The target is a metallophosphoesterase from a Flavobacteriales bacterium, possibly just one domain of it.

Target sequence: MNDLCAVKWYRPVLFVIALSMAGCSDPFDLHPWEVDVPAELKALHATTIPRIQGAVDGLDTFRFAVVGDPQLYYEELDEILDAVEAKGDIRFVIVAGDLTDQGLAQEFIWYAEVAHGRSIPVLSIIGNHDHLGSGRVIFEHLFGPRDFTFQAGGVRFICFDNVEFENELPVQYDELERQLEVPFQGPTIFLAHIFPGDVQLNGPPGQRFEEIMLSHPVNAAFMGHLHGYAVGTLPGGTPWATAPWVRGDAFLEVSVRPDTVTHRLISLP

Starting minibinder sequence: MARYRVKIELIRDDGDGEERETIYVDLDNEDAGRVMIRERDDRLYIDRPDDDDEEYDLTNRTPDIEMERIH

The predicted pose of the binder on its target:
């Protein structure tokens, strides 16, 4: 029995006349902060992922950077990205979530102008601050899916939205498990925002994640959220590390080789 | 059963690179433990959930930090 005819397609995309915050002379003049991003900023990962694949095509050894939690500090992000490019051998960057502080469209646009204005490809993971307000919808529109898998340079990258508290939708642990069950020849690297042992991963969500990783360990995992550098291991042996936030004047340099993934913490002078 | 080690080398800024203090912090694979390493006010702090915290003077020294697989 399926009586969903009464629950038809409804699109949450509202054509909204936003409420006015204006003064006395125009109390109903509303400025929509609806998710109407410039067309040139839509679906940025559809271009970024092929650029990453091209940057490492035919290499069996390469490096990428992991950068943490910009959250309004876009001048500091720009300085970190300058330092990454100055290394000369880093092929792309992954930002491990919290691109924004409040999930506002303007913050995502400021972030994207810095991150996607560079010649080096920059890929973005959603963080818990990015989920605030309408941030999830804005992220999906601007970048693409929150959960995605791609291959580059003989490596499988699994990028996962593991935010529990701010996420209006269930974390897709069953789909993560299905992705990990797909056979792959080469290293697998997992990226998400929330690190193991954080309060968001207490109880059943953390237990589910640990069960998956016990059964399907990967070669490395990288996260953000802590605003500092931490390392550990998951059940099953997967090593993990957090990237410091951009105000920590550091990033992770990840080195990929045919059968190993290592990293170093690189501090800016 | 992989084993990992964080190698921290505190290298003198005004030397020829031969003078360094090396600190090893091992990860315990049996527990989902973590090690936090922070640099603040010319000091390096190493925080462990199950051990005493450690701190090191960084005056005229630069840390070089990497994670190694040791098994």
């Amino acid at each position: 029995m399926n009586d969903l005819c009464a629950v038809k397609w409804y699109r949450p995309v509202l054509f909204v006349i936003a409420l006015s915050m204006a003064g006395c002379s125009d109390p109903f003049d509303l400025h929509p902060w609806e998710v109407d991003v410039p067309a040139e900023l839509k679906a940025l990962h559809a271009t970024t992922i092929p650029r990453i694949q091209g940057a490492v095509d035919g290499l069996d050894t390469f490096r990428f950077a992991v950068v943490g939690d910009p959250q309004l500090y876009y001048e500091e992000l720009d300085e970190i990205l300058d330092a990454v490019e100055a290394k000369g051998d880093i092929r792309f960057v992954i930002v491990a979530g919290d691109l924004t502080d409040q999930g506002l469209a303007q913050e995502f646009i400021w972030y994207a102008e810095v991150a996607h204005g560079r010649s080096i490809p920059v890929l973005s993971i959603i963080g818990n601050h990015d989920h605030l307000g309408s941030g999830r919808v804005i992220f999906e529109h601007l970048f693409g899916p929150r959960d995605f898998t791609f291959q580059a340079g003989g490596v499988r990258f699994i990028c996962f939205d593991n935010v529990e508290f701010e996420n209006e939708l269930p974390v897709q642990y069953d789909e993560l498990e299905r992705q990990l069950e797909v056979p792959f020849q080469g290293p697998t690297i997992f990226l998400a925002h929330i690190f193991p042992g954080d309060v968001q991963l207490n109880g059943p969500p953390g237990q589910r994640f640990e069960e998956i990783m016990l059964s399907h360990p990967v070669n490395a995992a990288f996260m953000g959220h802590l605003h500092g550098y931490a390392v550990g291991t998951l059940p099953g042996g997967t090593p993990w590390a957090t990237a410091p936030w951009v105000r920590g004047d550091a990033f992770l340099e990840v080195s990929v080789r045919p059968d190993t993934v290592t990293h170093r913490l690189i501090s800016l002078p | 059963m992989a084993r990992y080690r964080v190698k921290i080398e505190l290298i003198r800024d005004d030397g020829d690179g031969e003078e360094r203090e090396t600190i090893y912090v091992d990860l315990d694979n049996e527990d989902a433990g973590r090690v936090m390493i922070r640099e603040r006010d010319d000091r390096l702090y190493i925080d462990r959930p199950d051990d005493d915290d450690e701190e090191y003077d960084l005056t005229n020294r630069t840390p070089d930090i990497e994670m190694e697989r040791i098994h």

Every structure and outcome described here is computed rather than measured, so all statements about binding are predictions.

The first variant changes the starting binder by Asp31Asn/Met67Lys, and the predicted effect is strongly negative. Asp31 sits in a loop and only grazes target Thr233. Met67, in the binder's sixth strand, packs against target Val231 and His263 and forms a backbone hydrogen bond with His263. The variant has no reliable bound structure. A charged lysine in a largely nonpolar site is a plausible cause, although the pair of replacements cannot be separated. The starting design remains the running best.

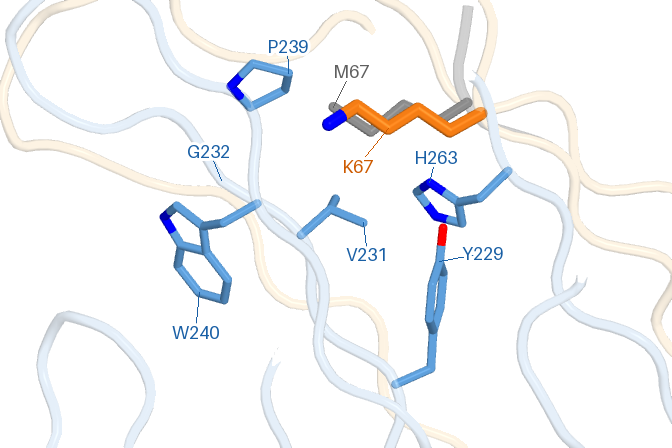
Met67Lys near target Val231, Pro239, Trp240 and His263, with the old side chain in gray, the new one in orange and target residues in blue. In every panel, a dashed line is a polar contact in that particular model; the text goes by what most predictions agree on, which may be fewer bonds.

With Ile65Met, the predicted effect is neutral. Ile65, also in the sixth strand, rests on target Tyr229 and Leu265 and hydrogen-bonds to Leu265 backbone to backbone, and methionine does the same. Elsewhere, binder Met36 gains packing on target Ala230 while binder Met67 loses it on target Val231. A flexible hydrophobic chain seems able to cover this patch as well as a branched one. The running best is unchanged.

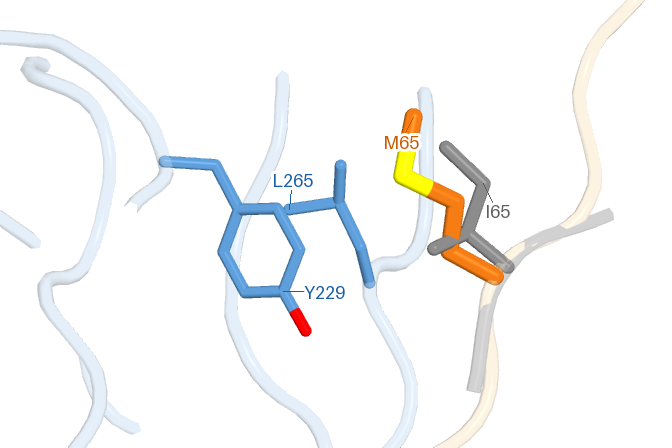
Ile65Met beside target Tyr229 and Leu265.

Leu27Tyr has a strongly negative predicted effect. Leu27 lies in a binder loop and packs against target Val231 and Gly232, whereas with tyrosine no dependable pose emerges. Glycine has no side chain, so the leucine sits close to the target's backbone, where there may be too little room for a rigid ring and its hydroxyl. Leucine stays.

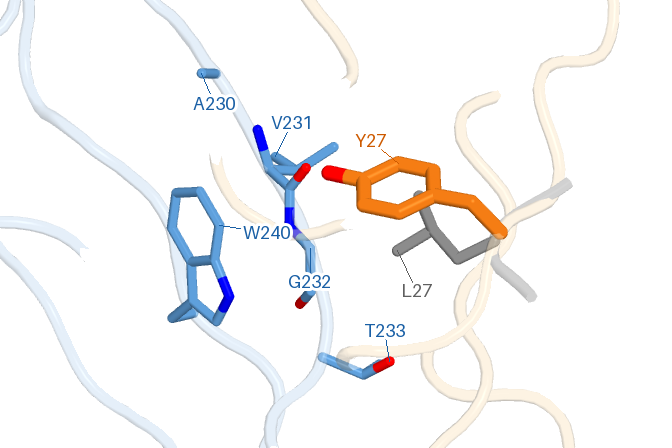
Leu27Tyr, laid onto the earlier design's pose, near target Val231, Gly232, Thr233 and Trp240.

For Leu27Phe/Ile65Leu, the predicted effect is also strongly negative. The binder can no longer be placed with confidence, so neither Leu27's contact with target Val231 and Gly232 nor Ile65's with Tyr229 and Leu265 has a counterpart to inspect. Given the tyrosine result, the ring at position 27 is the likelier cause, which would implicate bulk more than the hydroxyl. Leucine at 65 could contribute too, and both replacements are dropped.

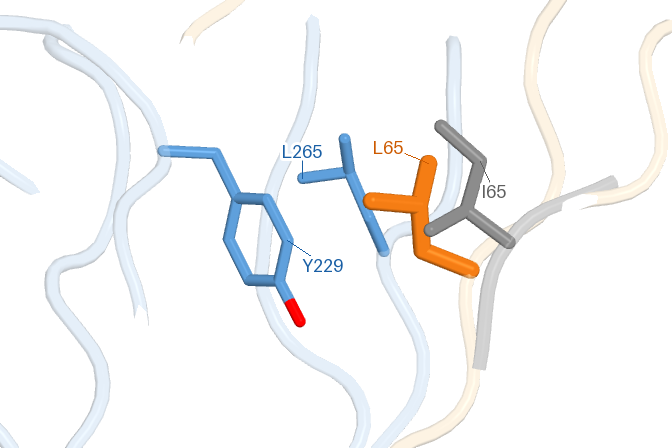
Ile65Leu beside target Tyr229 and Leu265.

The next variant is Gly33Asp, whose predicted effect is positive. Gly33, in the binder's third strand, lightly touches target Val231, Gly232, Thr233 and Trp240, and aspartate brushes the same residues except Trp240. The gains appear elsewhere: binder Arg34 packs on target Ala230, and binder Arg69 hydrogen-bonds to the backbone of target Asp259. Since the aspartate makes no firm contact, its benefit may be indirect, perhaps from restraining a backbone that glycine leaves flexible. This variant becomes the running best.

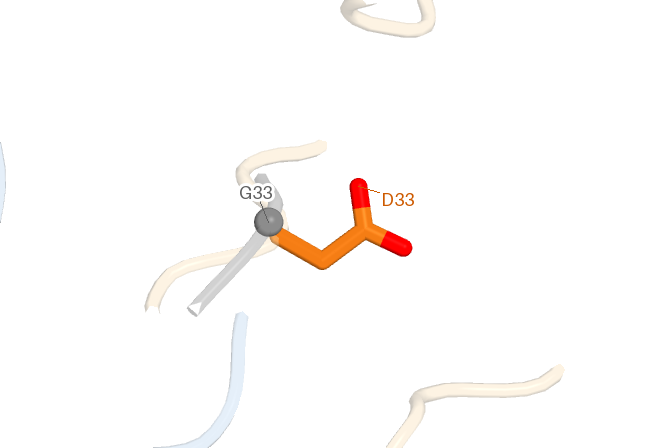
Gly33Asp, with no target residue close enough to be drawn.

Tyr4Glu gives a negative predicted effect. Tyr4, in the binder's first strand, packs on target Pro239, and glutamate touches both Pro239 and Thr233. Binder residues 27, 31 and 32 pick up contacts around target Thr233 and Pro235, but Arg34 loses its packing on target Phe195 and Ala230, and Arg69 its bond to target Asp259. Aromatic rings pair well with proline, and a carboxylate is probably a poor substitute even when it reaches the same surface. Tyrosine is retained.

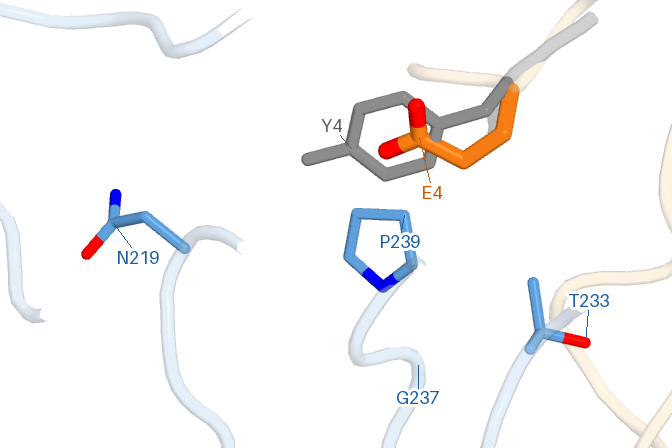
Tyr4Glu near target Asn219, Thr233, Gly237 and Pro239.

The predicted effect of Ala32Ser is negligible. Alanine in this binder loop just reaches target Thr233, while serine also skims Glu210, Leu234 and Pro235. The added hydroxyl finds no steady hydrogen bond, which may be why being near more residues brings no advantage. The running best keeps its alanine.

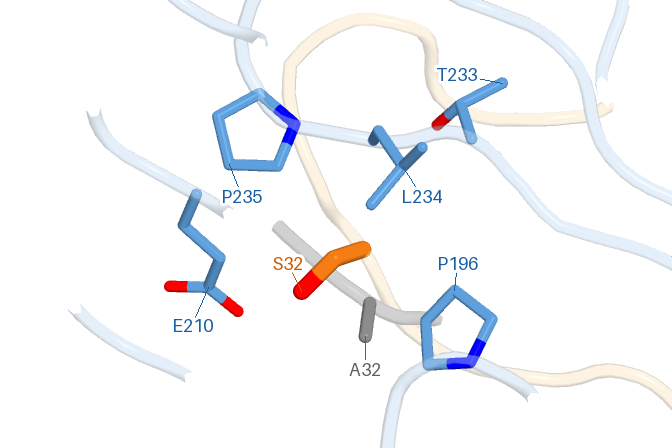
Ala32Ser near target Pro196, Glu210, Thr233, Leu234 and Pro235.

Glu66Ile is likewise neutral in its predicted effect. Glu66, in the sixth strand, forms a salt bridge with target Arg264 in the starting design, but in the running best it simply packs against that arginine. Isoleucine packs there too, and binder Leu27 gains contact with target Thr233. Arginine has a long hydrocarbon stem, so nonpolar contact may serve here as well as an opposite charge. The replacement is not adopted.

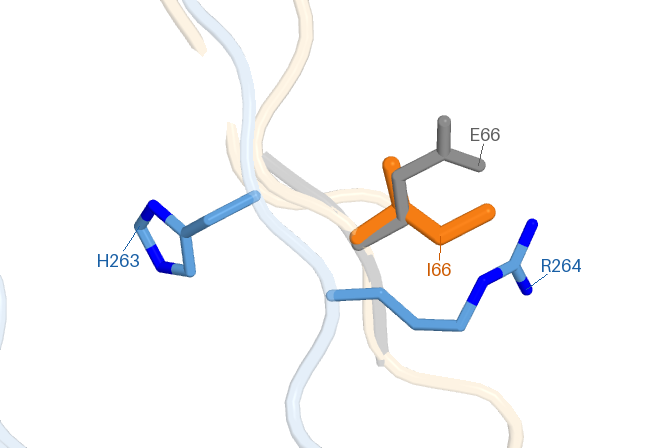
Glu66Ile beside target His263 and Arg264.

Combining Ile37Tyr/Glu68Leu leaves the predicted effect neutral. Ile37, in the third strand, packs on target Tyr229 and shares a backbone hydrogen bond with it. Tyrosine keeps the bond but leans on target Leu265 instead. Position 68 makes only glancing contact with target Thr262 as either residue. Binder Leu27 shifts from target Val231 to Thr233, binder Asn29 and Val35 gain packing, and binder Arg34 leaves target Phe195 and Ala230. These exchanges may roughly cancel, and the running best stands.

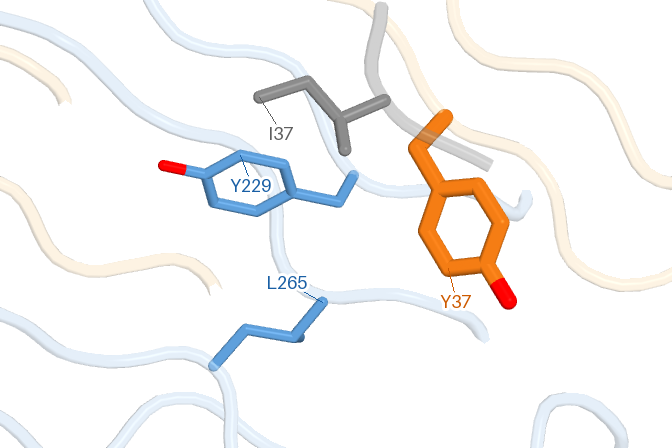
Ile37Tyr beside target Tyr229 and Leu265.

Asp28Asn makes no appreciable difference to the prediction. This binder loop residue hydrogen-bonds through its backbone to target Thr233, both before and after the replacement. Such a bond does not need the side chain's charge, which probably explains the tolerance. Aspartate remains.

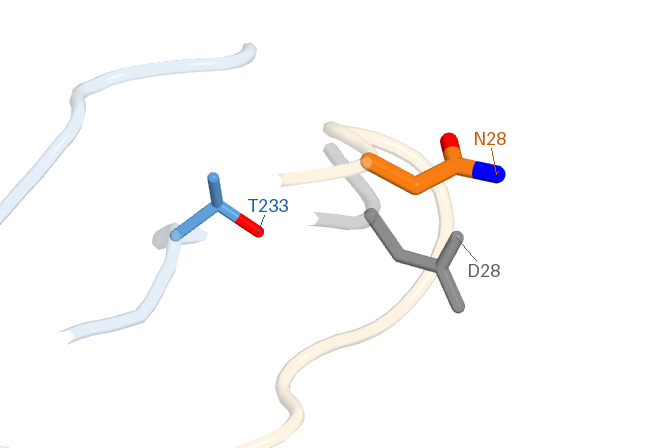
Asp28Asn beside target Thr233.

For Met36Arg, the predicted effect is again neutral. Met36, in the third strand, packs against target Leu226, and arginine preserves that contact. The site is presumably open enough for the charged tip to stay in water while the stem touches the leucine. The running best is unaltered.

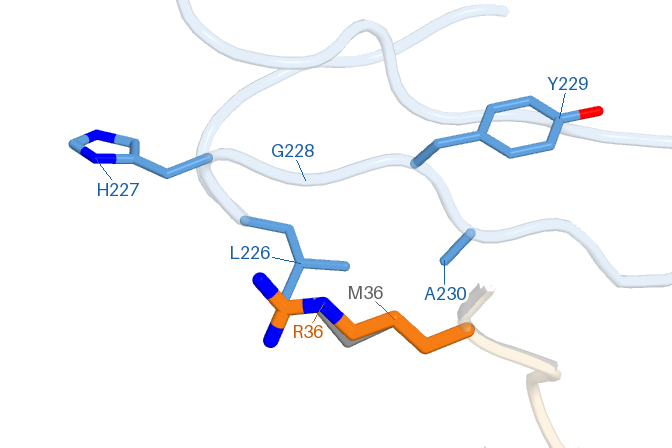
Met36Arg near target Leu226, His227, Gly228, Tyr229 and Ala230.

Leu27Ala/Glu66Asp carries a strongly negative predicted effect. In the running best, Leu27 packs on target Val231 and Glu66 on target Arg264, but the variant yields no trustworthy complex. Both side chains become shorter, and either could be responsible. Alanine may leave a gap at position 27 where the rings were perhaps too bulky, which would suggest a narrow preference for size. Neither replacement is kept.

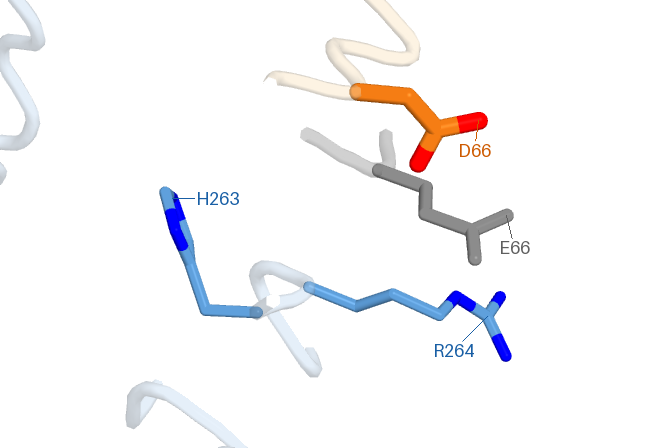
Glu66Asp beside target His263 and Arg264.

When the pair is Arg3Leu/Glu66Asp, the predicted effect is negative. Position 3, in the first strand, has no lasting target contact as arginine or leucine, and Asp66 still packs on target Arg264. Binder Asp33 gains a backbone hydrogen bond with target Thr233, while binder Arg34 loses its packing on target Phe195 and Ala230. Aspartate might suit the strand less well than glutamate or isoleucine, but Arg3Leu could also be at fault. The milder loss here suggests that Leu27Ala contributed much of the previous one. The running best holds.

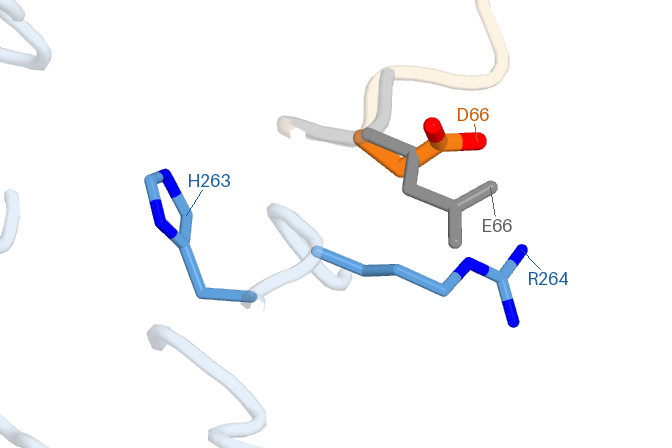
Glu66Asp with target His263 and Arg264.

Ile37Val also produces a negative predicted effect. Valine keeps both the backbone hydrogen bond and the packing with target Tyr229, though binder Arg34 again loses contact with target Phe195 and Ala230. That loss also accompanied the neutral variant with tyrosine at 37, so it is not a sufficient explanation. More likely, valine, shorter by a carbon, covers this hydrophobic patch less fully than the larger residues do. Isoleucine stays.

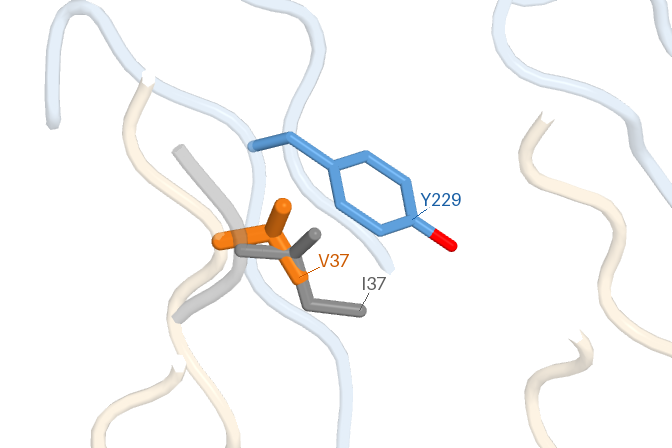
Ile37Val beside target Tyr229.

With Ile65Ala/Glu68Asp, the predicted effect is strongly negative, and no credible pose is found. Alanine removes most of the side chain that lay on target Tyr229 and Leu265, whereas Glu68 was only at the fringe of target Thr262. Lost hydrophobic packing at 65 is the more natural explanation and fits the tolerance for methionine, although aspartate might also weaken the strand. The variant is set aside.

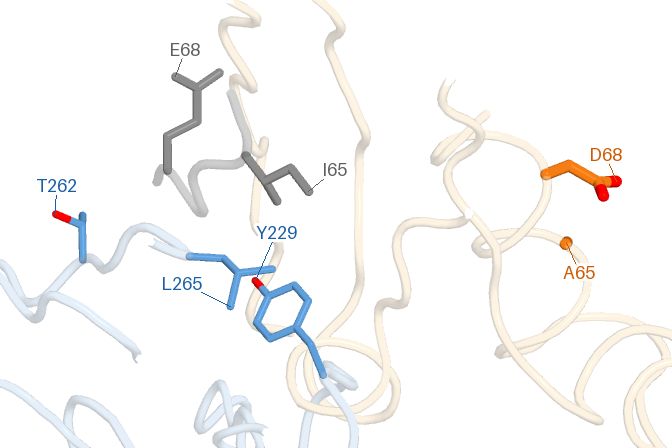
Ile65Ala/Glu68Asp, laid onto the earlier design's pose, near target Tyr229, Thr262 and Leu265.

The predicted effect of Met36Val/Met67Leu is positive. Val36 gives up methionine's packing on target Leu226 and only brushes Leu226, Tyr229 and Ala230. Leu67 keeps the backbone hydrogen bond and packing with target His263, but not methionine's contacts with Val231 and Pro239. Meanwhile, binder Asp31 and Asp33 gain backbone hydrogen bonds to target Thr233, binder Leu27 moves from target Val231 to Thr233, and binder Arg34 leaves target Phe195 and Ala230.

The shorter side chains may let the binder settle more closely around target Thr233, and valine is well suited to a strand. Neither replacement can be credited alone, and both are carried into the new running best.

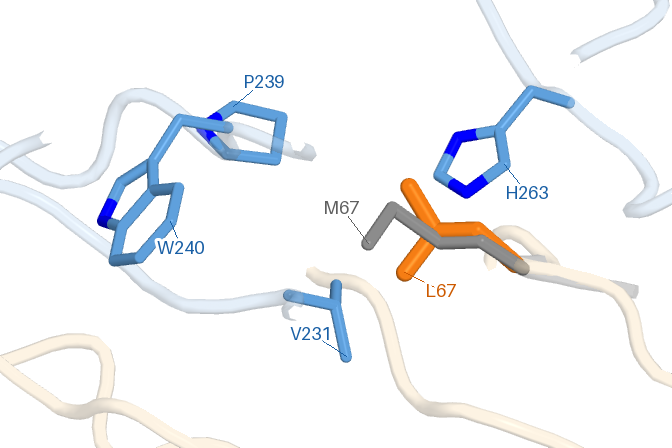
Met67Leu near target Val231, Pro239, Trp240 and His263.

On this background, Val36Glu has a neutral predicted effect. Glutamate restores the packing on target Leu226 that valine lacks, while binder Arg34 loses a hydrogen bond to the backbone of target Gly197. Together with the arginine result, this suggests that position 36 accepts either charge and hints that Leu67 matters more in the preceding gain. Valine is retained.

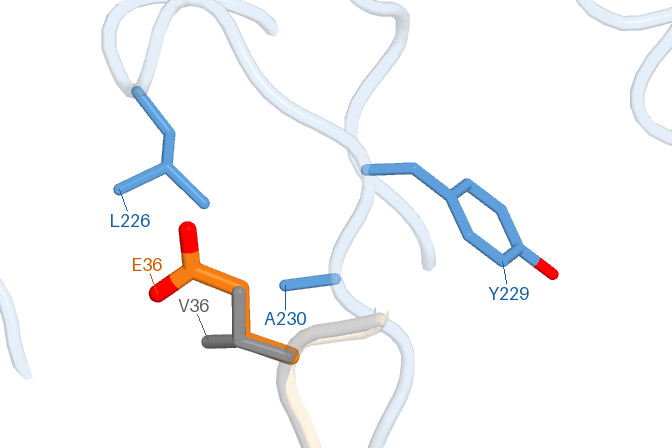
Val36Glu near target Leu226, Tyr229 and Ala230.

Pro49Lys comes out neutral in its predicted effect. The position lies in a binder loop, and neither residue makes a persistent contact with the target. The added charge and backbone freedom apparently matter little away from the interface, so the running best keeps its proline.

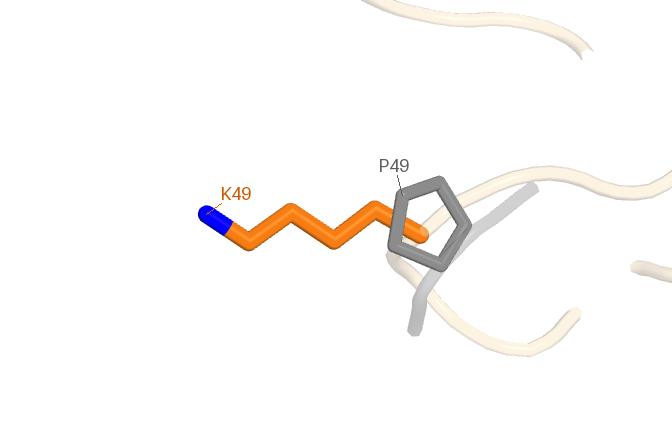
Pro49Lys, with no target residue near enough to be drawn.

The best design overall carries Gly33Asp/Met36Val/Met67Leu. Its modelled interface is confident, and the combined predicted effect relative to the start is strongly positive.

Final sequence: MARYRVKIELIRDDGDGEERETIYVDLDNEDADRVVIRERDDRLYIDRPDDDDEEYDLTNRTPDIELERIH

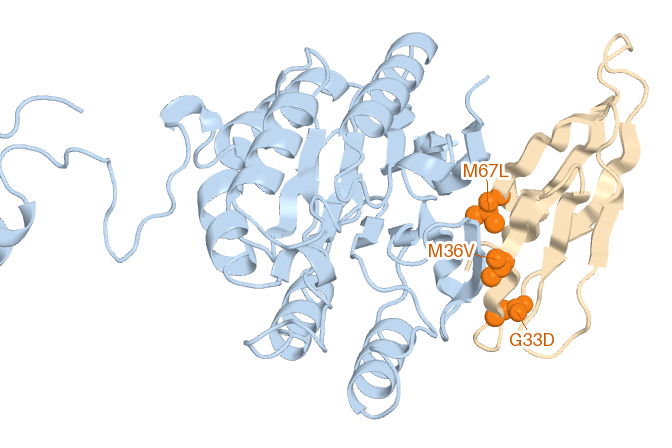
The final complex, with the target in pale blue, the binder in pale orange and the side chains that differ from the start as orange spheres.

For this target, the predictions favor a binder that pairs backbone to backbone with two stretches of strand. Binder Asp33, Val35 and Ile37 bond to target Thr233, Val231 and Tyr229, while binder Ile65 and Leu67 bond to target Leu265 and His263. The binder loop containing Asp28 and Asp31 adds backbone bonds to target Thr233. Around this core, binder Arg34 contacts target Gly197 and Trp240, binder Asp64 and Glu66 form salt bridges with target Arg264, and binder Arg69 forms one with target Asp259.

The favored side chains on the binder are leucine at 27, tyrosine at 4 against target Pro239, and aspartate over glycine at 33. Target Tyr229 and Leu265 appear to need substantial hydrophobic partners, such as isoleucine at binder position 37 and isoleucine or methionine at 65. Leucine is favored at 67, in combination with valine at 36. Binder positions 28, 32, 36 and 49 tolerate the alternatives tried, and 66 accepts isoleucine.

The predictions argue most directly against tyrosine at binder position 27, glutamate at 4 and valine at 37. Phenylalanine or alanine at 27, alanine at 65, aspartate at 66 and lysine at 67 also look best avoided, though each is seen only alongside another replacement.